Substitutions in a minibinder for a bacterial luciferase-like protein

The target is a bacterial luciferase-like domain-containing protein: MQFGIFDHLDNDHLPVGAFYEERLRLLELYDRAGFYCWHVAEHHATALGMAPSPNLFLAAASQRTKRLRFGPMVYALPLYHPLRLAEEIAMLDQLSGGRLDMGFGRGSSPVEIEYFGVPAQETEAIYRRNLPRVLEALASGRMHVPELDEQYRDIDLRVLSLQKPHPPVWYGVHTEASAERAARNGWTILNLDVKADVQACNRIFREVWAREQAGKPLPLMGLGRFVVVAETDEQALATARRAYLRWHDGFTFLFRKLGRSMNHARPPTWDGLVEQGRGIAGSPATVQAYLAEELQATASNYCVLQPAFGDQSFEEISRTIGLFQAEIMPHLRTLATVPASA

The starting minibinder is: MFLNDKEYEDYKKEVIDNAFGDGDFSKYNIQSELGAPDDDEEFLQLQKAYYKYFLDMVEKNKKLTDDQKERLIKLLNKKYKEFLKEFFKRVAEK

Co-folded model of the target and the binder:
């Protein structure tokens, strides 16, 4: 069993510079606590947008941490020039000593895509064109751009990634189709959906992997949940109920600002989120029992926490991580599903 | 205890908003913490999964009367049919 962190890097309660320092201190804590990877979202023009360039924040993170892996989950690929992105990935991988894990997607919000002048309906085509272009350039050291004038079509990269053929590719899974796609491509996965859907996706992923990736060990198959740990259930619930309102406000902000309703919005309260099966707050015993059931039911081998959200203090987040490391992580490590190569 | 009329209307609004948003399927109002679905096929699967999830949740809700369940399930079914009509219209126009 491996353990990870998912973080939106959301802030509307601290001066921005102080927030960045606080988050970098949390990354040092995750590194010492033995977490595998810190996954960060990319957002723009919202409280969740404190890493509008994930690579800039991760460059700072790389100099504050020693063993912790990290990466975007996911790059909003249509917002990037593919050459610029390949260059930044190569630099970040070198600066981190090969600790970059990189996720790619169409972007999380059509509003944010539109702010960049990219029509939301074009994002699929851009993603399909540019993803292989970035990966092939990193692997070969050369980007081919057939749209340019003939003399500019072949571009040699001066900085290459440390990891070969490129940093590991991660994929956000929402459906059986996306699980199948990830397995065919040999990608590592994270899924934040409800237990039954994750179980179905993981079954398909294992089946397709066994067929298409024969002879390769299963990668990490991540299950993500909002998690708050305190000494008592009541303390943890009080923290989660307060902090989730701020996170949810940031999550829905751009749609509300433009008078648009969001499909698949999360419930507006912590209690609704728990009822939906997307989070847990409690004592170490309560959280351990919840996560053990979820990991076993879904046959997941990578337990991902979303512990840092809303207006939580450094102390409140550190309490979650300290209690998790000391009283939960040892019990979850004994579950019989961890791949040897994770 | 069953929901009163106001509590039922609030619950109904929450369910419909979470499942379908404002019902304007002419634009993908795509929501995901891990990024939008990659293509139209994945979007259809995700919308179907949410629709089925909320149908099951409503059916199992012990705070709803049989009449409240029936009315909300009928509304969910109507909204899903409207989604399918708009979705396939848009796919055909590509």
């Amino acid at each position: 069993m491996q353990f990870g962190i998912f973080d939106h890097l959301d802030n509307d309660h601290l001066p921005v510079g102080a927030f960045y320092e606080e988050r970098l201190r949390l990354l040092e804590l995750y590194d010492r606590a033995g977490f595998y990877c810190w996954h960060v979202a990319e957002h723009h023009a919202t409280a969740l947008g404190m890493a509008p360039s994930p690579n800039l924040f991760l460059a700072a993170a790389s100099q504050r941490t020693k063993r912790l892996r990290f990466g975007p989950m996911v790059y909003a690929l249509p917002l990037y020039h593919p050459l610029r992105l390949a260059e930044e990935i190569a630099m970040l991988d070198q600066l981190s000593g090969g600790r970059l894990d990189m996720g790619f997607g169409r972007g999380s919000s059509p509003v944010e895509i539109e702010y960049f002048g990219v029509p939301a309906q074009e994002t699929e085509a851009i993603y399909r064109r540019n993803l292989p272009r970035v990966l092939e350039a990193l692997a070969s050291g050369r980007m081919h751009v057939p749209e340019l004038d003939e003399q500019y079509r072949d571009i040699d990269l001066r900085v290459l990634s440390l990891q070969k053929p490129h940093p590991p590719v991660w994929y956000g899974v929402h459906t059986e189709a996306s699980a199948e796609r990830a397995a065919r491509n040999g990608w590592t996965i994270l899924n934040l959906d409800v237990k039954a859907d994750v179980q179905a996706c993981n079954r398909i992923f294992r089946e397709v992997w066994a067929r298409e990736q024969a002879g390769k060990p299963l990668p990490l198959m991540g299950l993500g949940r909002f998690v708050v740990v305190a000494e008592t259930d009541e303390q943890a619930l009080a923290t989660a109920r307060r902090a989730y309102l701020r996170w949810h406000d940031g999550f829905t902000f751009l749609f509300r600002k433009l008078g648009r309703s969001m499909n698949h919005a999360r419930p507006p309260t912590w209690d609704g989120l728990v009822e939906q099966g997307r989070g847990i707050a409690g004592s170490p015993a309560t959280v351990q029992a919840y996560l053990a059931e979820e990991l076993q039911a879904t046959a997941s081998n990578y337990c991902v926490l979303q512990p840092a959200f809303g207006d939580q203090s450094f102390e409140e987040i550190s309490r979650t991580i300290g209690l998790f490391q000391a009283e939960i992580m040892p019990h979850l490590r004994t579950l019989a599903t961890v791949p040897a190569s994770a | 205890m069953f929901l009163n009329d106001k509590e039922y209307e609030d619950y109904k609004k929450e369910v419909i908003d979470n499942a379908f948003g404002d019902g304007d399927f002419s634009k993908y109002n795509i929501q995901s913490e891990l990024g939008a679905p990659d293509d139209d096929e994945e979007f259809l699967q995700l919308q179907k999964a949410y629709y089925k999830y909320f149908l099951d949740m409503v059916e199992k809700n012990k705070k709803l009367t049989d009449d409240q369940k029936e009315r909300l399930i009928k509304l969910l079914n109507k909204k899903y049919k409207e989604f399918l009509k708009e979705f396939f219209k848009r796919v055909a126009e590509k």

All structures and effects on binding here are computed predictions, untested by experiment.

Consider E42→D/E86→V in the binder. Does it raise, lower, or preserve predicted binding? It roughly preserves it. In helix 2, the shorter aspartate keeps the salt bridge to target R181, while its hydrogen bond moves from target S178 to T175. Position 86, in helix 3, makes no lasting contact either way. The starting design remains the baseline, the best design so far.

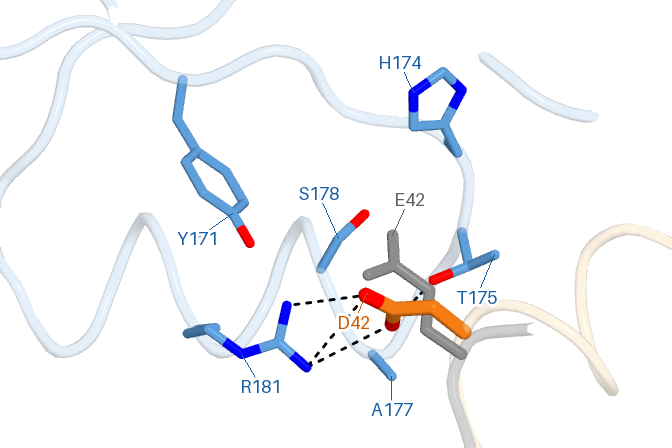
E42→D beside target T175, S178 and R181, with the old side chain gray, the new one orange and target residues blue. In every panel, a dashed line is a polar contact in that particular model; the text counts only contacts that most of the models share.

Does E14→Y hurt binding? No, it is predicted to help. The glutamate in helix 1 rests against target P268, whereas tyrosine covers P267 as well, and binder N18 gains contact with target A265. Aromatic rings stack well on prolines, which may explain the gain. Y14 joins the baseline.

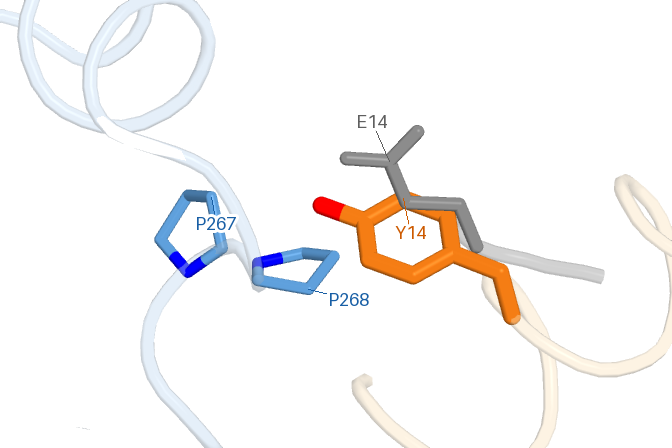
E14→Y beside target P267 and P268.

Does A36→G do anything to binding at all? Yes, the prediction is stronger binding. This loop position gives up a backbone hydrogen bond with target G107 and now only grazes the target, while binder D22 and K27 gain hydrogen bonds to target S261 and R106, respectively. Glycine's flexibility may let the whole loop settle better. G36 is carried forward.

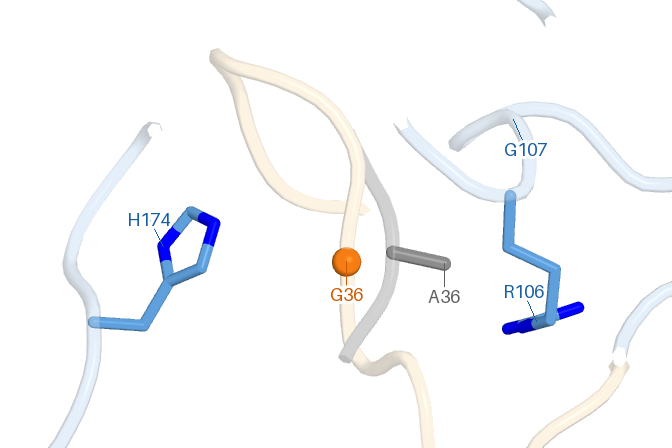
A36→G near target R106, G107 and H174.

Up, down, or flat: where does N29→G take predicted binding? Down. The loop asparagine hydrogen-bonds to target R260, while glycine merely brushes target P110. Binder D22 also loses its bond to the backbone of target S261, so the asparagine probably helps anchor this stretch. N29 stays.

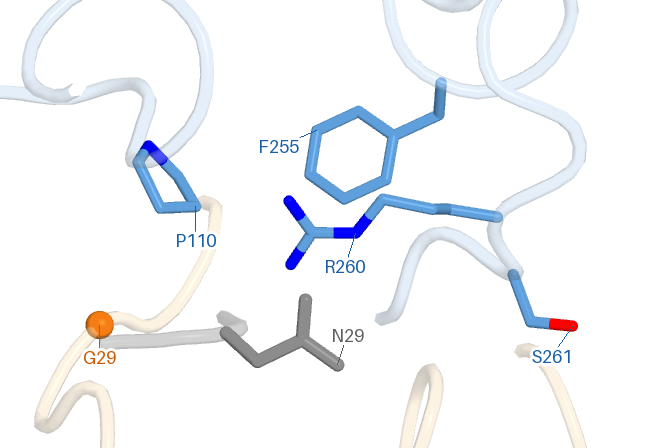
N29→G near target P110, F255, R260 and S261.

How would you rate Y28→M: helps, hurts, or neutral? It is modeled as about neutral. The loop tyrosine lies against target R106, A120 and Q121 and hydrogen-bonds to the Q121 backbone. Methionine keeps only a faint contact with R106, but new bonds from the binder's loop to target N263 may compensate. The baseline keeps Y28.

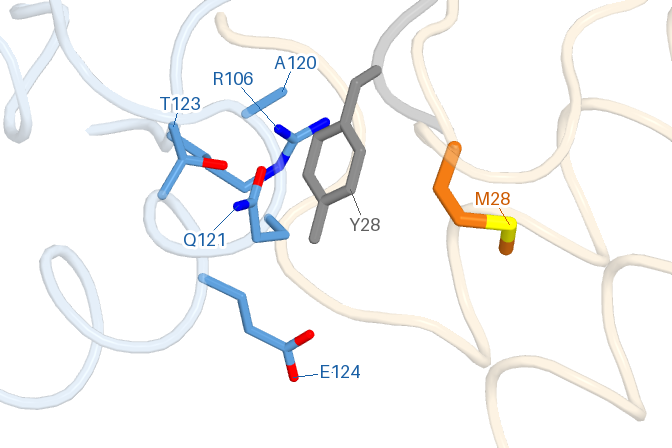
Y28→M beside target R106, A120 and Q121.

Consider P37→D. Is binding expected to rise, fall, or hold? It falls sharply. The loop proline makes a backbone hydrogen bond to target R106, and with aspartate the binder cannot be placed reliably. Proline's ring may hold a necessary loop shape, or another acid beside binder D38, D39 and D40 may be too much. P37 stays.

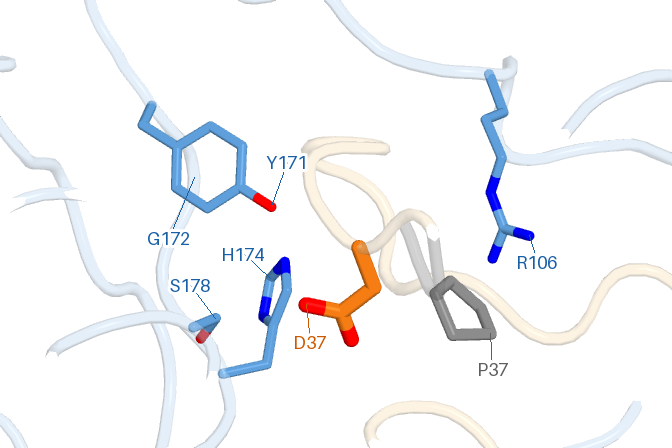
P37→D near target R106, Y171 and H174.

Does D22→E/Q31→I hurt binding? Yes, the predicted loss is large. Both positions are in the loop. E22 still meets target R260 but loses aspartate's contact and hydrogen bond with S261. I31 lies against target S109, F255, M262 and H264, without glutamine's bonds to the backbones of F251 and N263. Nonpolar contact may be a poor exchange for those bonds, though this round cannot separate the substitutions. Neither is kept.

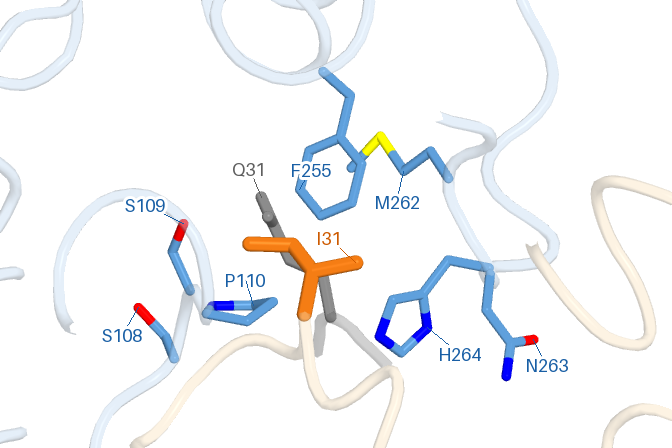
Q31→I among target S109, F255, M262, N263 and H264.

Does S32→T/D38→E make any difference? Yes, it strengthens modeled binding. In the loop, serine only skims target S108, whereas T32 forms a backbone hydrogen bond with it. E38 loses aspartate's bond to the backbone of target R106, keeps the contacts with Y127 and Y171, and adds salt bridges to R128 and R181. The longer acid plausibly reaches these arginines better, but either substitution could supply the gain. Both enter the baseline.

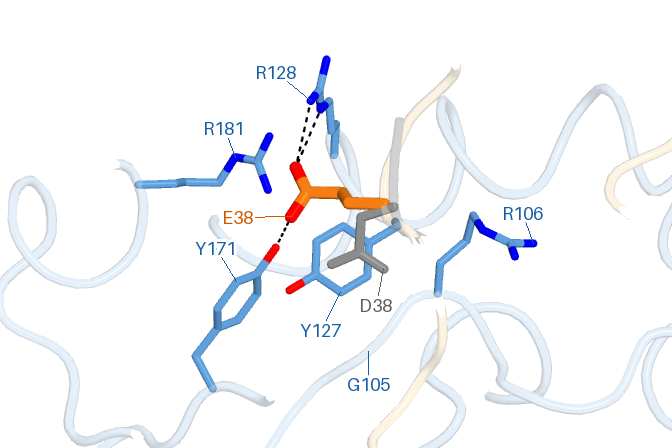
D38→E among target Y127, R128, Y171 and R181.

Up, down, or flat: what does Y50→Q do to computed binding? It stays about flat. Tyrosine in helix 2 lies along target N263, H264 and A265. Glutamine still touches H264 and A265 and hydrogen-bonds to N263, suggesting that this surface does not require a ring. Y50 remains.

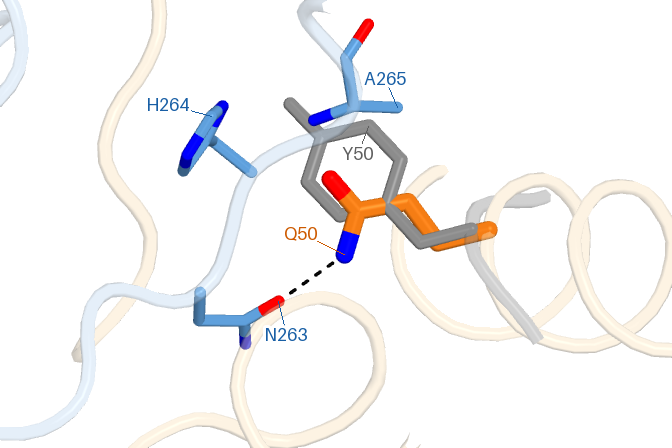
Y50→Q beside target N263, H264 and A265.

Rate G36→A: helps, hurts, or neutral? It hurts predicted binding. Restoring alanine recovers the backbone bond with target G107 but loses the one glycine now makes to target H174. Binder K27 and Y28 also lose polar contacts with target E114 and E124, respectively. As in the third round, glycine comes out ahead, perhaps through its effect on the whole loop, and it stays.

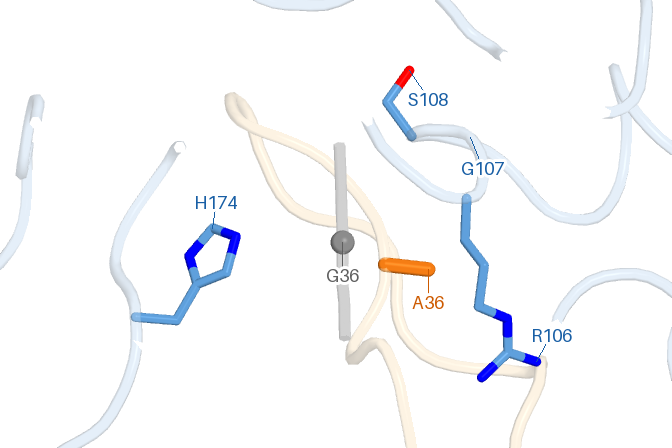
G36→A near target G107, S108 and H174.

Consider E42→Q/A49→S, both in helix 2. Does it raise, lower, or preserve binding? It is predicted to raise it. Q42 gives up the salt bridge with target R181 and the hydrogen bond to S178, instead bonding to Y171 and resting against A177 and S178. With binder E38 already pairing with R181, a neutral amide may ease the crowding of negative charge. Position 49 has no persistent contact before or after, but an indirect contribution is possible. Both substitutions are kept.

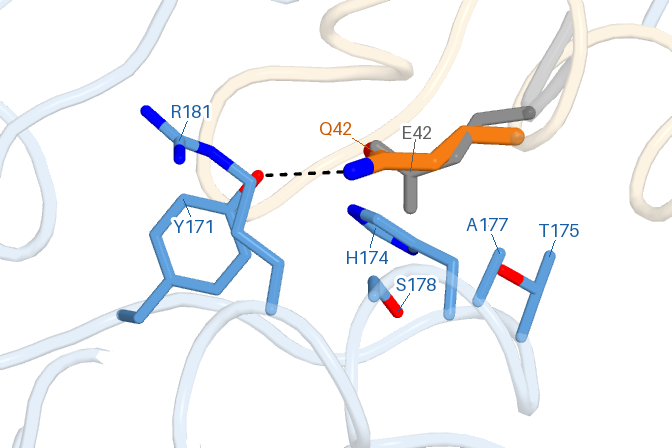
E42→Q among target Y171, A177, S178 and R181.

Does Y28→N hurt binding? Yes, modeled binding drops steeply. Asparagine loses tyrosine's fit against target A120 and Q121 and its bond to the Q121 backbone. Farther along the loop, binder Q31 loses its backbone bond with target N263. Methionine's neutral result on an earlier baseline suggests that size or nonpolar character matters here, though both replacements make little contact, so local contacts do not explain the difference. Y28 stays.

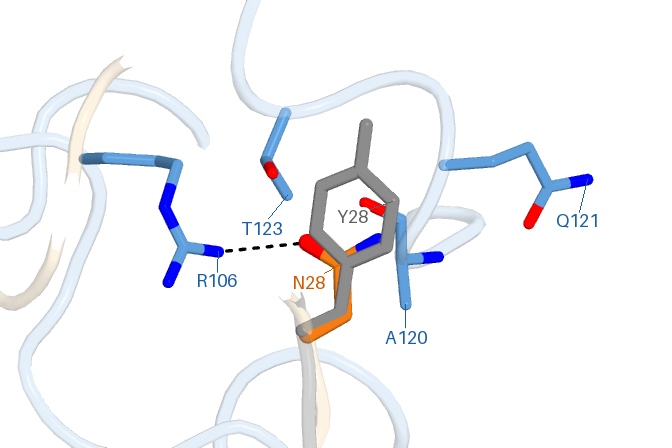
Y28→N beside target R106, A120 and Q121.

Does D22→P/Y28→F change binding at all? Yes, it greatly weakens predicted binding, leaving no dependable placement. Proline cannot make D22's salt bridge with target R260 and restricts the loop backbone. Phenylalanine keeps the ring but lacks the hydroxyl that probably bonds to target Q121. Either change could be responsible, and neither is kept.

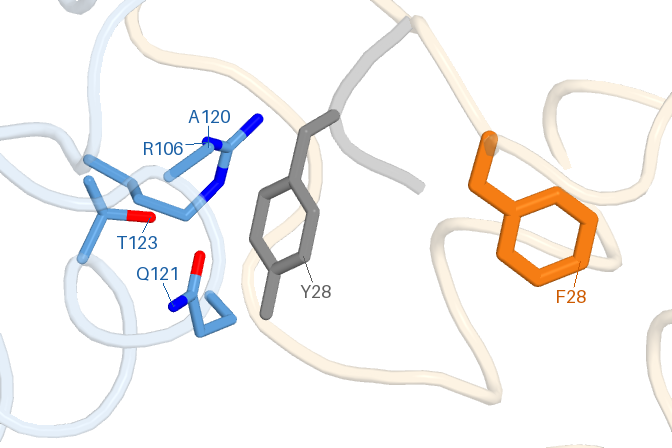
Y28→F laid onto the baseline's pose, near target R106, A120 and Q121.

Up, down, or flat for G36→S/Y50→T? The prediction is far down, with the binder's position uncertain. In the baseline, G36 lightly touches target G107, S108 and H174, and Y50 covers target N263 through A265. Serine may restrict the loop as alanine seems to, while short, branched threonine suits helices poorly and has less reach than tyrosine or glutamine. Their separate effects are unknown, and the baseline stands.

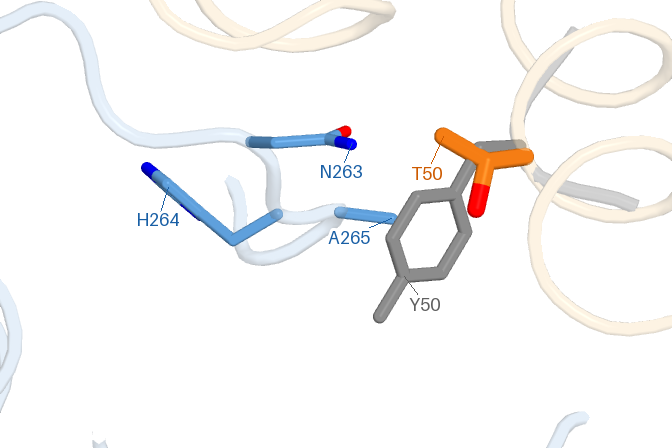
Y50→T laid onto the baseline's pose, beside target N263, H264 and A265.

Rate Q31→E/L46→A: helps, hurts, or neutral? It is expected to hurt badly, and no trustworthy complex emerges. Loop residue Q31 sits against target S109, F251 and M262, a largely nonpolar setting where a charge may be costly. L46 only grazes target H174 and T175 but might support the binder's own fold from helix 2. The cause is unresolved, and both substitutions are dropped.

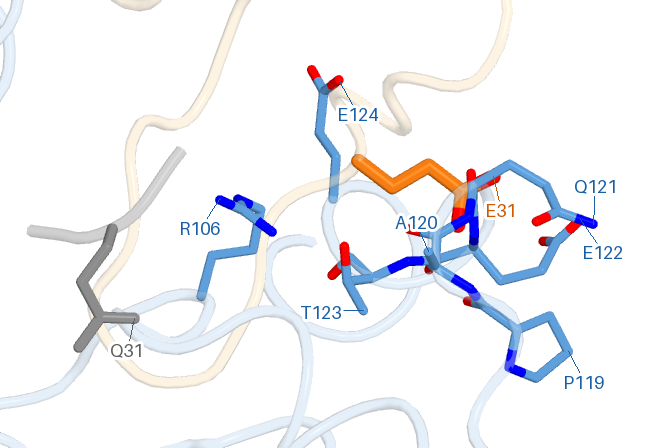
Q31→E laid onto the baseline's pose, with target R106, A120, Q121 and E124 drawn.

The best design comes from the eleventh round, carries E14→Y/S32→T/A36→G/D38→E/E42→Q/A49→S, and is predicted to bind far better than the start: MFLNDKEYEDYKKYVIDNAFGDGDFSKYNIQTELGGPEDDEQFLQLQKSYYKYFLDMVEKNKKLTDDQKERLIKLLNKKYKEFLKEFFKRVAEK

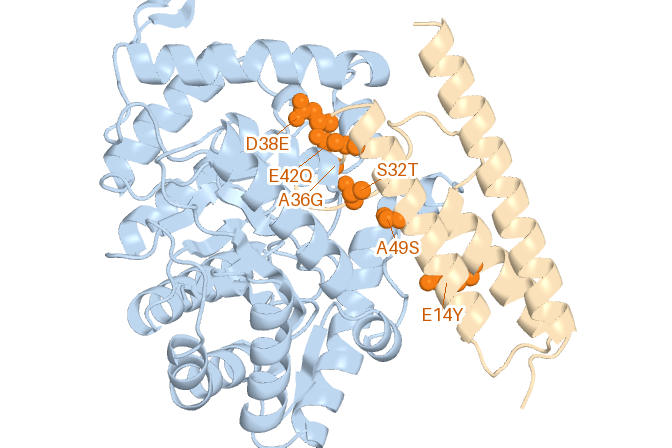
The final complex, with the target pale blue, the binder pale orange and side chains that differ from the start as orange spheres.

What does this target want from a binder? The predictions favor a long loop that carries most of the interface, flanked by helices. At its center, binder E33 pairs with target R266, and L34 rests against target F6, L190 and L192, although no round tests these positions. Around them, the favored loop has flexible glycine at 36, proline at 37, asparagine at 29 to bond with target R260, and a large side chain such as tyrosine at 28. In helix 1, tyrosine at 14 suits the target's prolines, and in helix 2, position 50 accepts tyrosine or glutamine.

On the weaker evidence of paired substitutions, the predictions also favor binder D22 near target R260, neutral Q31 against target F251 and M262, T32 beside target S108, and E38 reaching target R128 and R181, with neutral Q42 nearby and S49 accompanying it. They disfavor glycine at 29, alanine at 36, aspartate at 37 and asparagine at 28, and they counsel caution with proline at 22, a charge at 31 or a short, branched side chain at 50.